# A helical minibinder on a NO VEIN C-terminal domain

The surface this binder covers is a stretch of β-strands with aliphatic and aromatic side chains, bordered by loops that carry arginines and prolines. It belongs to a Protein NO VEIN C-terminal domain-containing protein from Pseudomonadota. The binder has 66 residues, forming two helices joined by an acidic loop. All structures and binding outcomes here are computed, not measured.

Target sequence: MFDHECAFLIANDRADLARKIEWTSQEHGDGAGYDIRSYAPDGRERLIEVKATRGGPTTDFFLTRTEREVSLERPDAWRLYRLHDLPKTPGLFQLKPPLEVAVNLSAETWRARF

Starting binder: SEEAAEKLIEKFAKKFAARMAALLLEEEEDEDDDELFEEVQEIFRELVEEMRPEFEELRKALEAES

A model of the two together, with the target as the first chain:
């Protein structure tokens, strides 16, 4: 929901914003591992994943395989923005890789191969 | 109601996304990620204060439904 609305807003606001800021689409299926790509003025790439919850600040969240891989490959660029307690008393904080400093990670999905 | 909460979340998300996009475009040349996030938090707080009456009205409505 949030990612889809962000992409719609960028496409309709300004062409210059669309060129500098890339908003990923849920229609890709696999995902890019982040919601927003932008560039700092010095050329540094920024990769922002946004995860929202109606729950409190310590509510579990899930990472796709791609999100996890990007966080490991690009720790200097990848950030997670956590929005919590929506909509009643909204709060926001940031997490930086390695995520294990702040959270306990558990693998939840198995790929079966022959 | 759940519909009222979902509409308010969508309204907040649209406003926040627009402000964050504008902030990212206007970023200062020597600004690091921590400085950027402080600015993101500031626009977040400003938006929360702007929408506070709507959040409080929703809270009262949810309490009345129980």
């Amino acid at each position: 929901m949030f990612d889809h609305e962000c992409a719609f807003l960028i496409a309709n606001d300004r062409a210059d914003l669309a060129r500098k800021i890339e908003w990923t689409s849920q229609e890709h299926g696999d995902g890019a591992g982040y919601d927003i790509r932008s560039y700092a003025p010095d050329g540094r790439e920024r990769l922002i994943e946004v995860k929202a919850t109606r729950g409190g600040p310590t509510t579990d969240f899930f990472l796709t395989r791609t999100e996890r891989e990007v966080s490991l490959e690009r720790p200097d660029a990848w950030r997670l923005y956590r929005l919590h307690d929506l909509p009643k008393t909204p709060g926001l904080f940031q997490l930086k890789p390695p995520l294990e400093v702040a959270v306990n990670l558990s693998a939840e999905t198995w790929r079966a191969r022959f | 109601s759940e519909e009222a909460a979902e509409k308010l979340i969508e309204k907040f998300a649209k406003k926040f996304a627009a402000r964050m996009a504008a902030l990212l475009l206007e970023e200062e040349e020597d600004e690091d990620d921590d400085e950027l996030f402080e600015e993101v938090q500031e626009i977040f707080r400003e938006l929360v204060e702007e929408m506070r009456p709507e959040f409080e009205e929703l809270r009262k409505a949810l309490e009345a439904e129980s």

Each mutant is made from, and compared with, the best design so far, called the working design.

## 1. I9T + F55M

With I9T + F55M present, the binder's predicted hold on the target tightens. In the first helix, the smaller, more polar Thr9 keeps isoleucine's contacts with target Arg54 and Leu86 but gives up Pro87. In the second, Met55 lies against target Pro87 and Pro90, as phenylalanine did.

Binder Phe12, Phe16 and Ala17 gain contacts with target Pro90, Val50 and Tyr34, respectively, suggesting that the first helix settles more closely. Neither replacement can be credited alone, and both enter the working design.

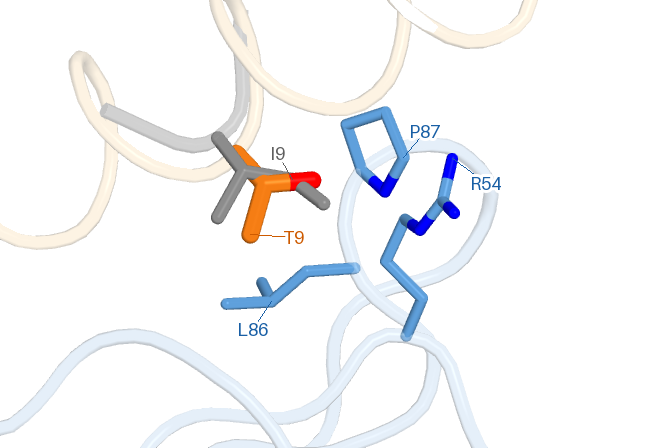
I9T near target Arg54, Leu86 and Pro87, with the old side chain gray, the new one orange and target residues blue. Dashes in these pictures mark polar contacts in a single prediction; some don't hold up in repeat predictions, and the text doesn't count them.

## 2. M20L

The M20L change seems to help predicted binding. Methionine in the first helix touches target Ile36, Ile48, Val50 and Tyr81, and leucine keeps all but Val50. A branched, less flexible side chain may fit this hydrophobic patch at a lower entropic cost. Binder Glu6 also gains a salt bridge to target Arg54, while the second helix loses contacts with target Pro87 and Lys88. Leu20 is carried forward.

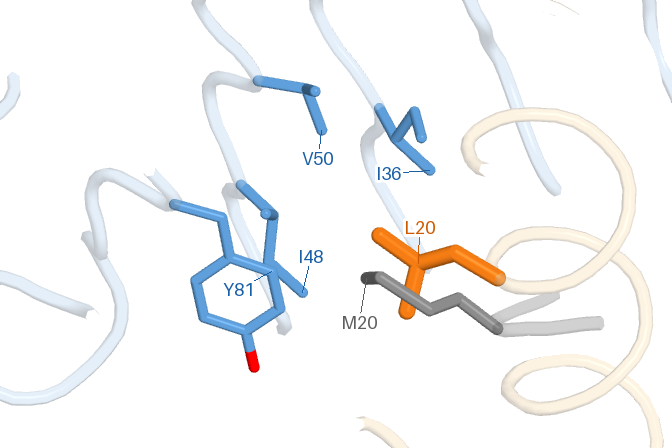
M20L among target Ile36, Ile48, Val50 and Tyr81.

## 3. K14R + E29P + E63A

The K14R + E29P + E63A mutant is predicted to bind more tightly than the working design. Arg14 only grazes target Trp23 and Tyr34, where lysine rested against Tyr34, and position 63 has no lasting target contact before or after.

In the binder's loop, Pro29 gives up a backbone hydrogen bond to target Arg44, as does Glu31, while binder Asp33 gains a salt bridge to that arginine. Proline may steady the loop, though its contribution is not isolated. All three replacements are kept.

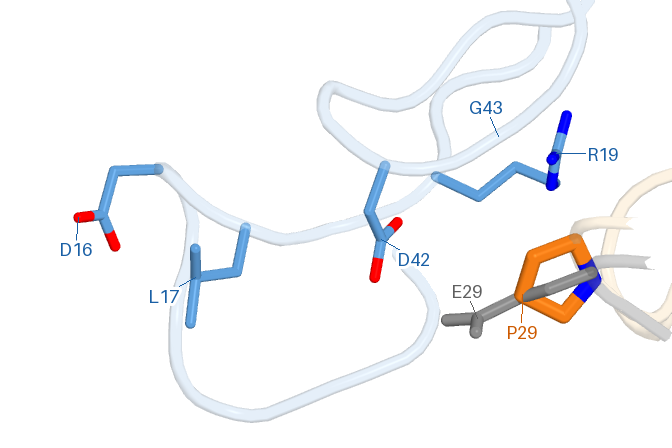
E29P near target Arg19, Asp42 and Gly43.

## 4. D33E + V40I

If D33E + V40I is adopted, the working design is expected to be the better binder by far. Asp33, in the second helix, forms salt bridges with target Arg44, Arg46 and Arg79. The longer glutamate retains only Arg79 and reaches target Lys96 instead. Ile40 meets target Tyr81 as valine did, but the binder shifts, pulling its Leu20 off target Ile36. Each replacement preserves chemistry and adds a carbon, so the fit here appears sensitive to size.

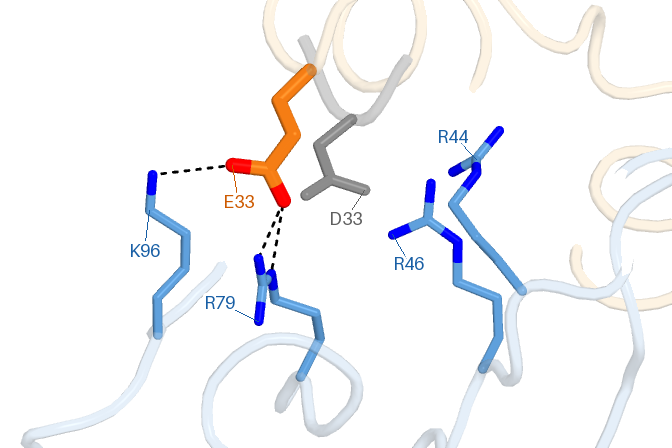
D33E with target Arg44, Arg46, Arg79 and Lys96.

## 5. E31Q

Introducing E31Q decreases predicted affinity. This loop residue keeps its backbone hydrogen bond to target Arg46 and adds one to Arg44. However, the salt bridges from binder Glu27 to target Arg19 and from binder Asp33 to target Arg44 disappear. The negative charge probably helps hold the loop against this basic edge, even without a salt bridge of its own.

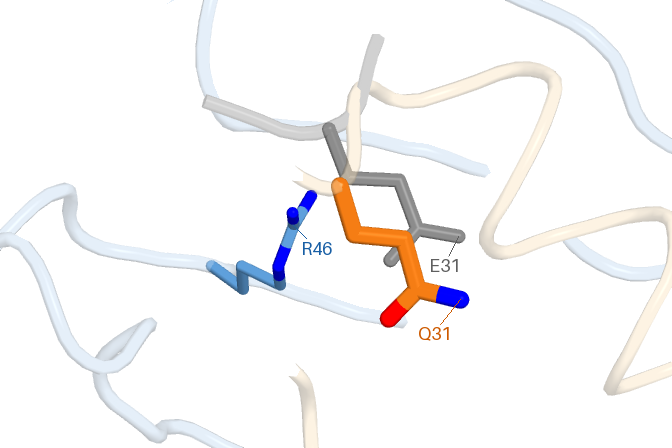
E31Q beside target Arg46.

## 6. F37V + F44Y

With F37V + F44Y, computed affinity falls far below that of the working design, and the binder cannot be placed reliably. In the working design's second helix, Phe37 covers target Tyr81, Leu92, Phe93 and Gln94, while Phe44 covers Leu83, Pro90, Gly91 and Leu92. Valine removes much of one nonpolar surface and tyrosine adds a hydroxyl to the other; either could be responsible.

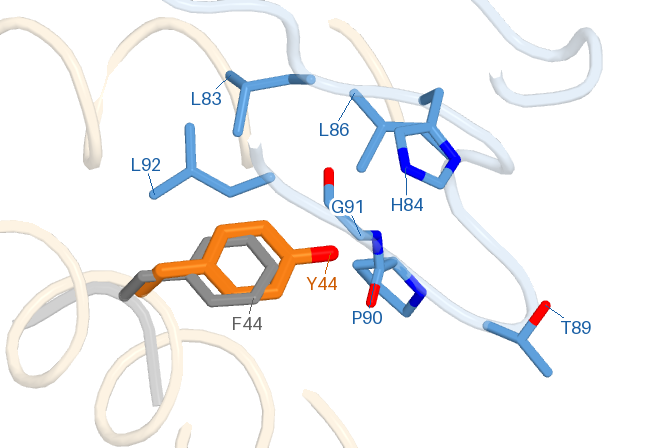
F44Y laid onto the earlier pose, near target Leu83, Pro90, Gly91 and Leu92.

## 7. T9V + E27A

Provided T9V + E27A is present, the modelled grip loosens. Val9 keeps threonine's contacts and regains target Pro87. In the loop, Ala27 loses the glutamate's salt bridges to target Arg19 and Arg46 and finds no steady partner. The missing charge is the likelier cause, although the two replacements are not separated.

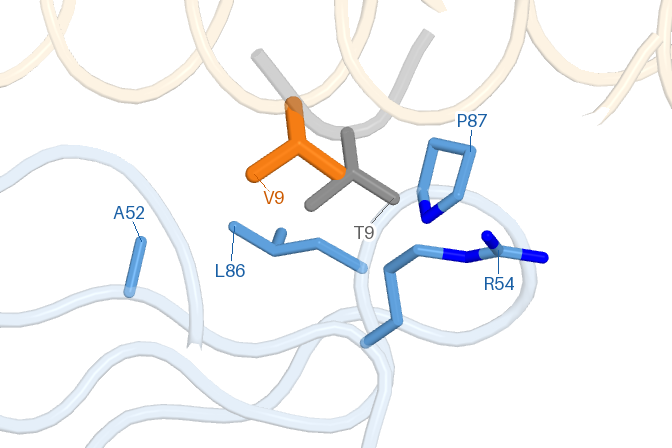
T9V near target Arg54, Leu86 and Pro87.

## 8. T9S + L24K + D33E

The T9S + L24K + D33E change seems to hurt predicted binding badly, and no dependable arrangement emerges. Serine removes a methyl group beside target Leu86, and glutamate again lengthens the acid at the arginine cluster. Binder Leu24 normally rests on target Ser38 and Ile48, so lysine would bring a positive charge to a partly nonpolar site near target Arg46. Any of these could contribute.

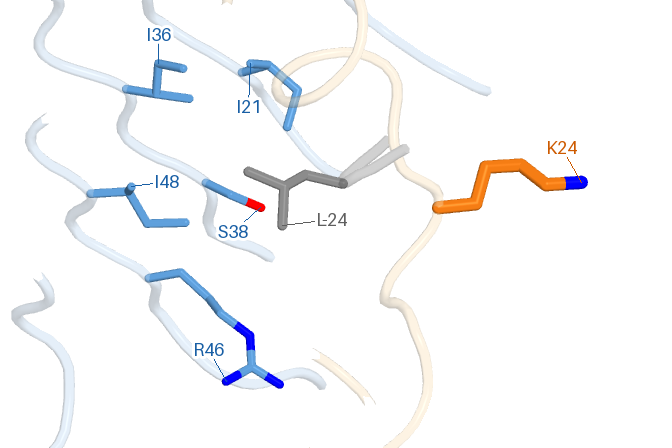
L24K laid onto the earlier pose, near target Ser38, Arg46 and Ile48.

## 9. L24Y + L25E

For L24Y + L25E, the prediction is much looser binding than the working design's. At the end of the first helix, Tyr24 keeps target Ser38 but trades Ile48 for Arg46, and Glu25 abandons leucine's contact with target Ile21. The binder moves, and its Glu27 loses its salt bridges to target Arg19 and Arg46. The leucines may help position the acidic loop that follows them.

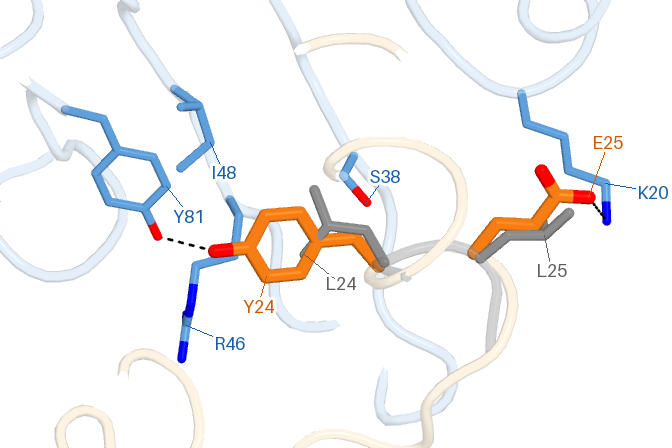
L24Y + L25E near target Ser38, Arg46 and Ile48.

## 10. F16Y

If F16Y is made, the working design remains much the better binder in the model. Phe16, in the first helix, nestles among target Val50, Tyr81, Leu83 and Leu92, whereas tyrosine retains only Leu83. Salt bridges to target Arg19 and Arg44 also vanish. The only addition is a hydroxyl, which this hydrophobic site apparently has no room or hydrogen-bonding partner to accommodate.

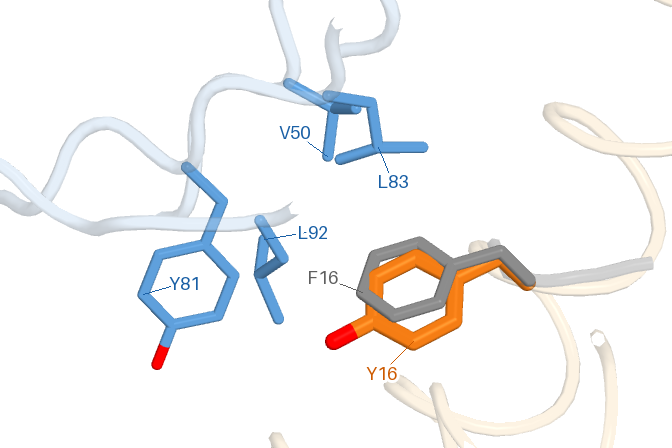
F16Y with target Val50, Tyr81, Leu83 and Leu92.

## 11. L20F + F44Y

Introducing L20F + F44Y sharply lowers expected affinity and leaves the binder's position uncertain. Phenylalanine may crowd the site that leucine fills between target Ile36, Ile48 and Tyr81. Tyr44 again brings a hydroxyl toward target Pro90 and Leu92. Both mutants containing it fare very poorly, but each has another replacement too.

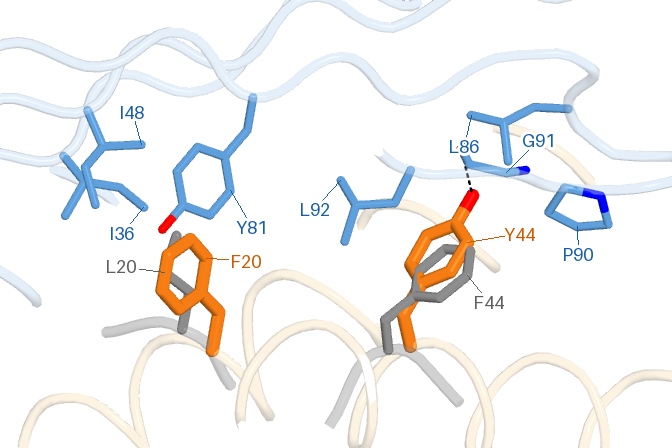
L20F + F44Y with target Ile36, Ile48, Tyr81, Pro90 and Leu92.

## 12. E28R + E42V

With E28R + E42V, predicted affinity stays about the same. Neither original glutamate contacts the target steadily. Arg28 in the loop merely brushes target Arg19, and Val42 in the second helix stays clear. Lying outside the interface probably explains this tolerance, even of a charge reversal. The working design is unchanged.

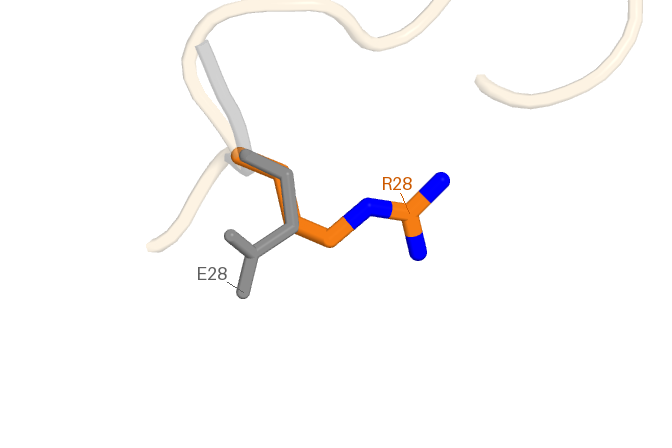
E28R, with no target residue close enough to be drawn.

## 13. E6D + A13Y + D33W

Provided E6D + A13Y + D33W is present, the predicted hold weakens. Asp6 preserves the salt bridge to target Arg54, and Tyr13 presses on target Ala32 and Tyr34, which alanine hardly reached. Trp33 lies against target Arg46, Ile48, Ala77 and Arg79 and hydrogen-bonds to the Asp76 backbone, but forfeits aspartate's salt bridges. The added packing apparently does not repay the lost charge pairing, though the larger Tyr13 may share the blame.

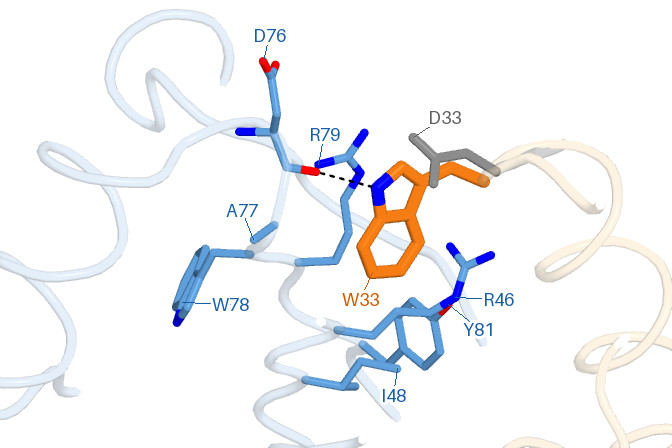
D33W with target Arg46, Ile48, Asp76, Ala77 and Arg79.

## 14. P29V + D32E

The P29V + D32E change seems to hurt computed binding. Both loop positions touch the target only lightly: Val29 still skims Arg44, while Glu32 loses aspartate's faint contact with Arg44 and Arg46. Binder Asp33 also loses the Arg44 salt bridge that appeared when Pro29 arrived, suggesting an indirect effect through loop shape.

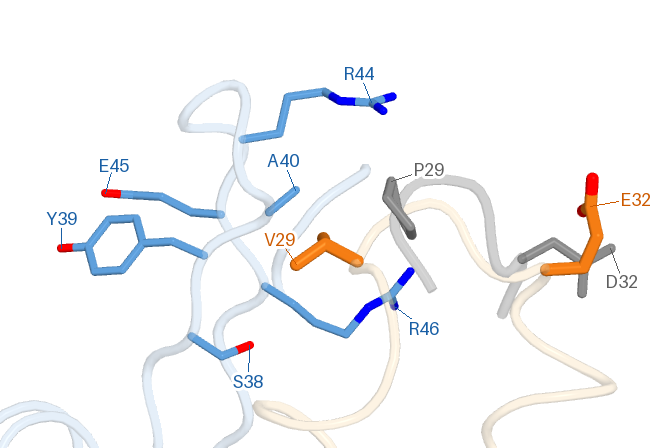
P29V + D32E near target Arg44 and Arg46.

## 15. T9N + R14Q + L24A

The T9N + R14Q + L24A mutant is predicted to bind far more loosely, with no trustworthy placement on the target. Asparagine puts an amide beside target Leu86, and glutamine removes a charge near target Trp23. Alanine strips away most of the side chain resting on target Ser38 and Ile48, a plausible but unproven cause.

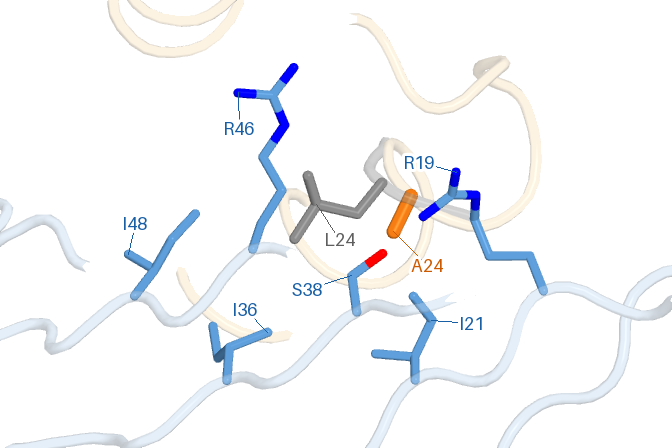
L24A laid onto the earlier pose, near target Ser38 and Ile48.

## 16. F12Y + E27K + V40T

If F12Y + E27K + V40T is adopted, the working design is expected to bind far better than the mutant. Tyr12 keeps target Leu86 and Pro90 but exchanges Leu83 for Pro87. Lys27 hydrogen-bonds to target Arg46 through the backbone, yet loses glutamate's salt bridges and brings like charges together. Thr40 still touches target Tyr81, with a more polar side chain. The binder shifts, possibly through all three effects.

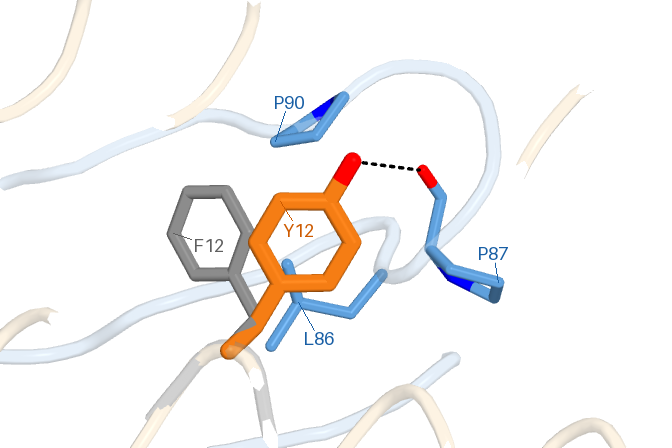
F12Y near target Leu86, Pro87 and Pro90.

## 17. E2G + E10D + L58I

Introducing E2G + E10D + L58I reduces modelled affinity. Gly2 keeps a backbone hydrogen bond to target Arg54 but loses the salt bridge. Asp10 withdraws from the like charge of target Glu27, and Ile58, like leucine, only grazes the target around Pro87. Any relief of repulsion seems insufficient. The distant salt bridges to target Arg19 and Arg44 also disappear, which the local contacts do not explain.

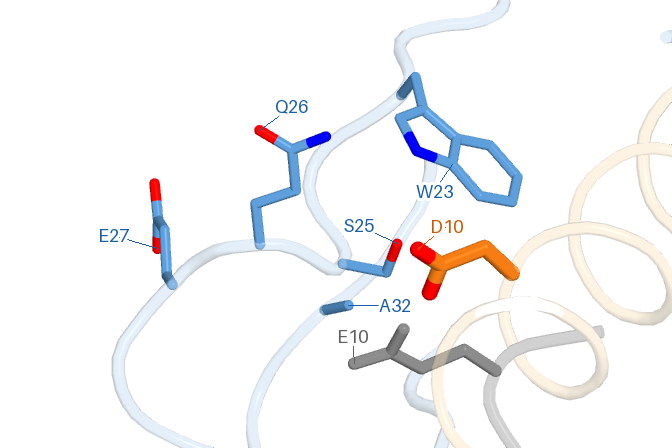
E10D near target Ser25 and Glu27.

## What this target wants

The best design is mutant 3, which carries I9T + K14R + M20L + E29P + F55M + E63A and is predicted to bind far better than the starting binder.

Final binder: SEEAAEKLTEKFARKFAARLAALLLEEEPDEDDDELFEEVQEIFRELVEEMRPEMEELRKALAAES

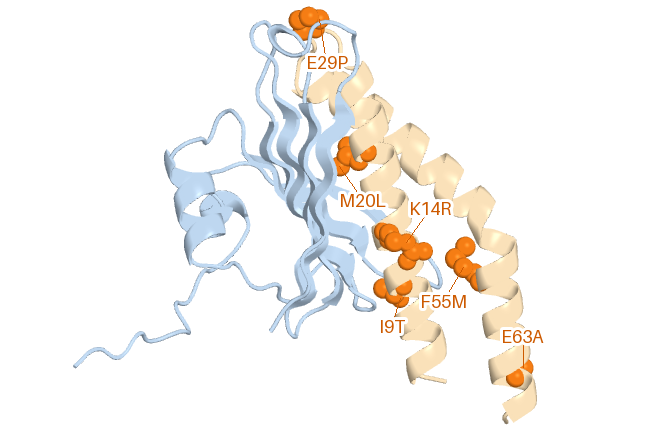
The final complex, with the target pale blue, the binder pale orange and side chains that differ from the start as orange spheres.

The predictions favor a closely fitted nonpolar center. Binder Phe12, Phe16, Phe37, Val40 and Phe44 cover the surface around target Tyr81, Leu83, Pro90 and Leu92, while Leu20, Leu24 and Leu25 cover target Ile21, Ile36 and Ile48. Single replacements support leucine over methionine at 20 and phenylalanine over tyrosine at 16. Evidence for the other central positions comes from combined replacements.

At the edges, the predictions favor acids: binder Glu2 and Glu6 at target Arg54, and binder Glu27, Glu31 and the short Asp33 toward target Arg19, Arg44, Arg46 and Arg79. Thr9, Pro29 and Met55 are worth retaining, though their individual contributions are unknown, and positions 28 and 42 appear tolerant.

The changes to avoid, according to these models, are adding hydroxyls or charges to the nonpolar center, markedly resizing its side chains, and neutralizing or reversing the acids that face the target's arginines.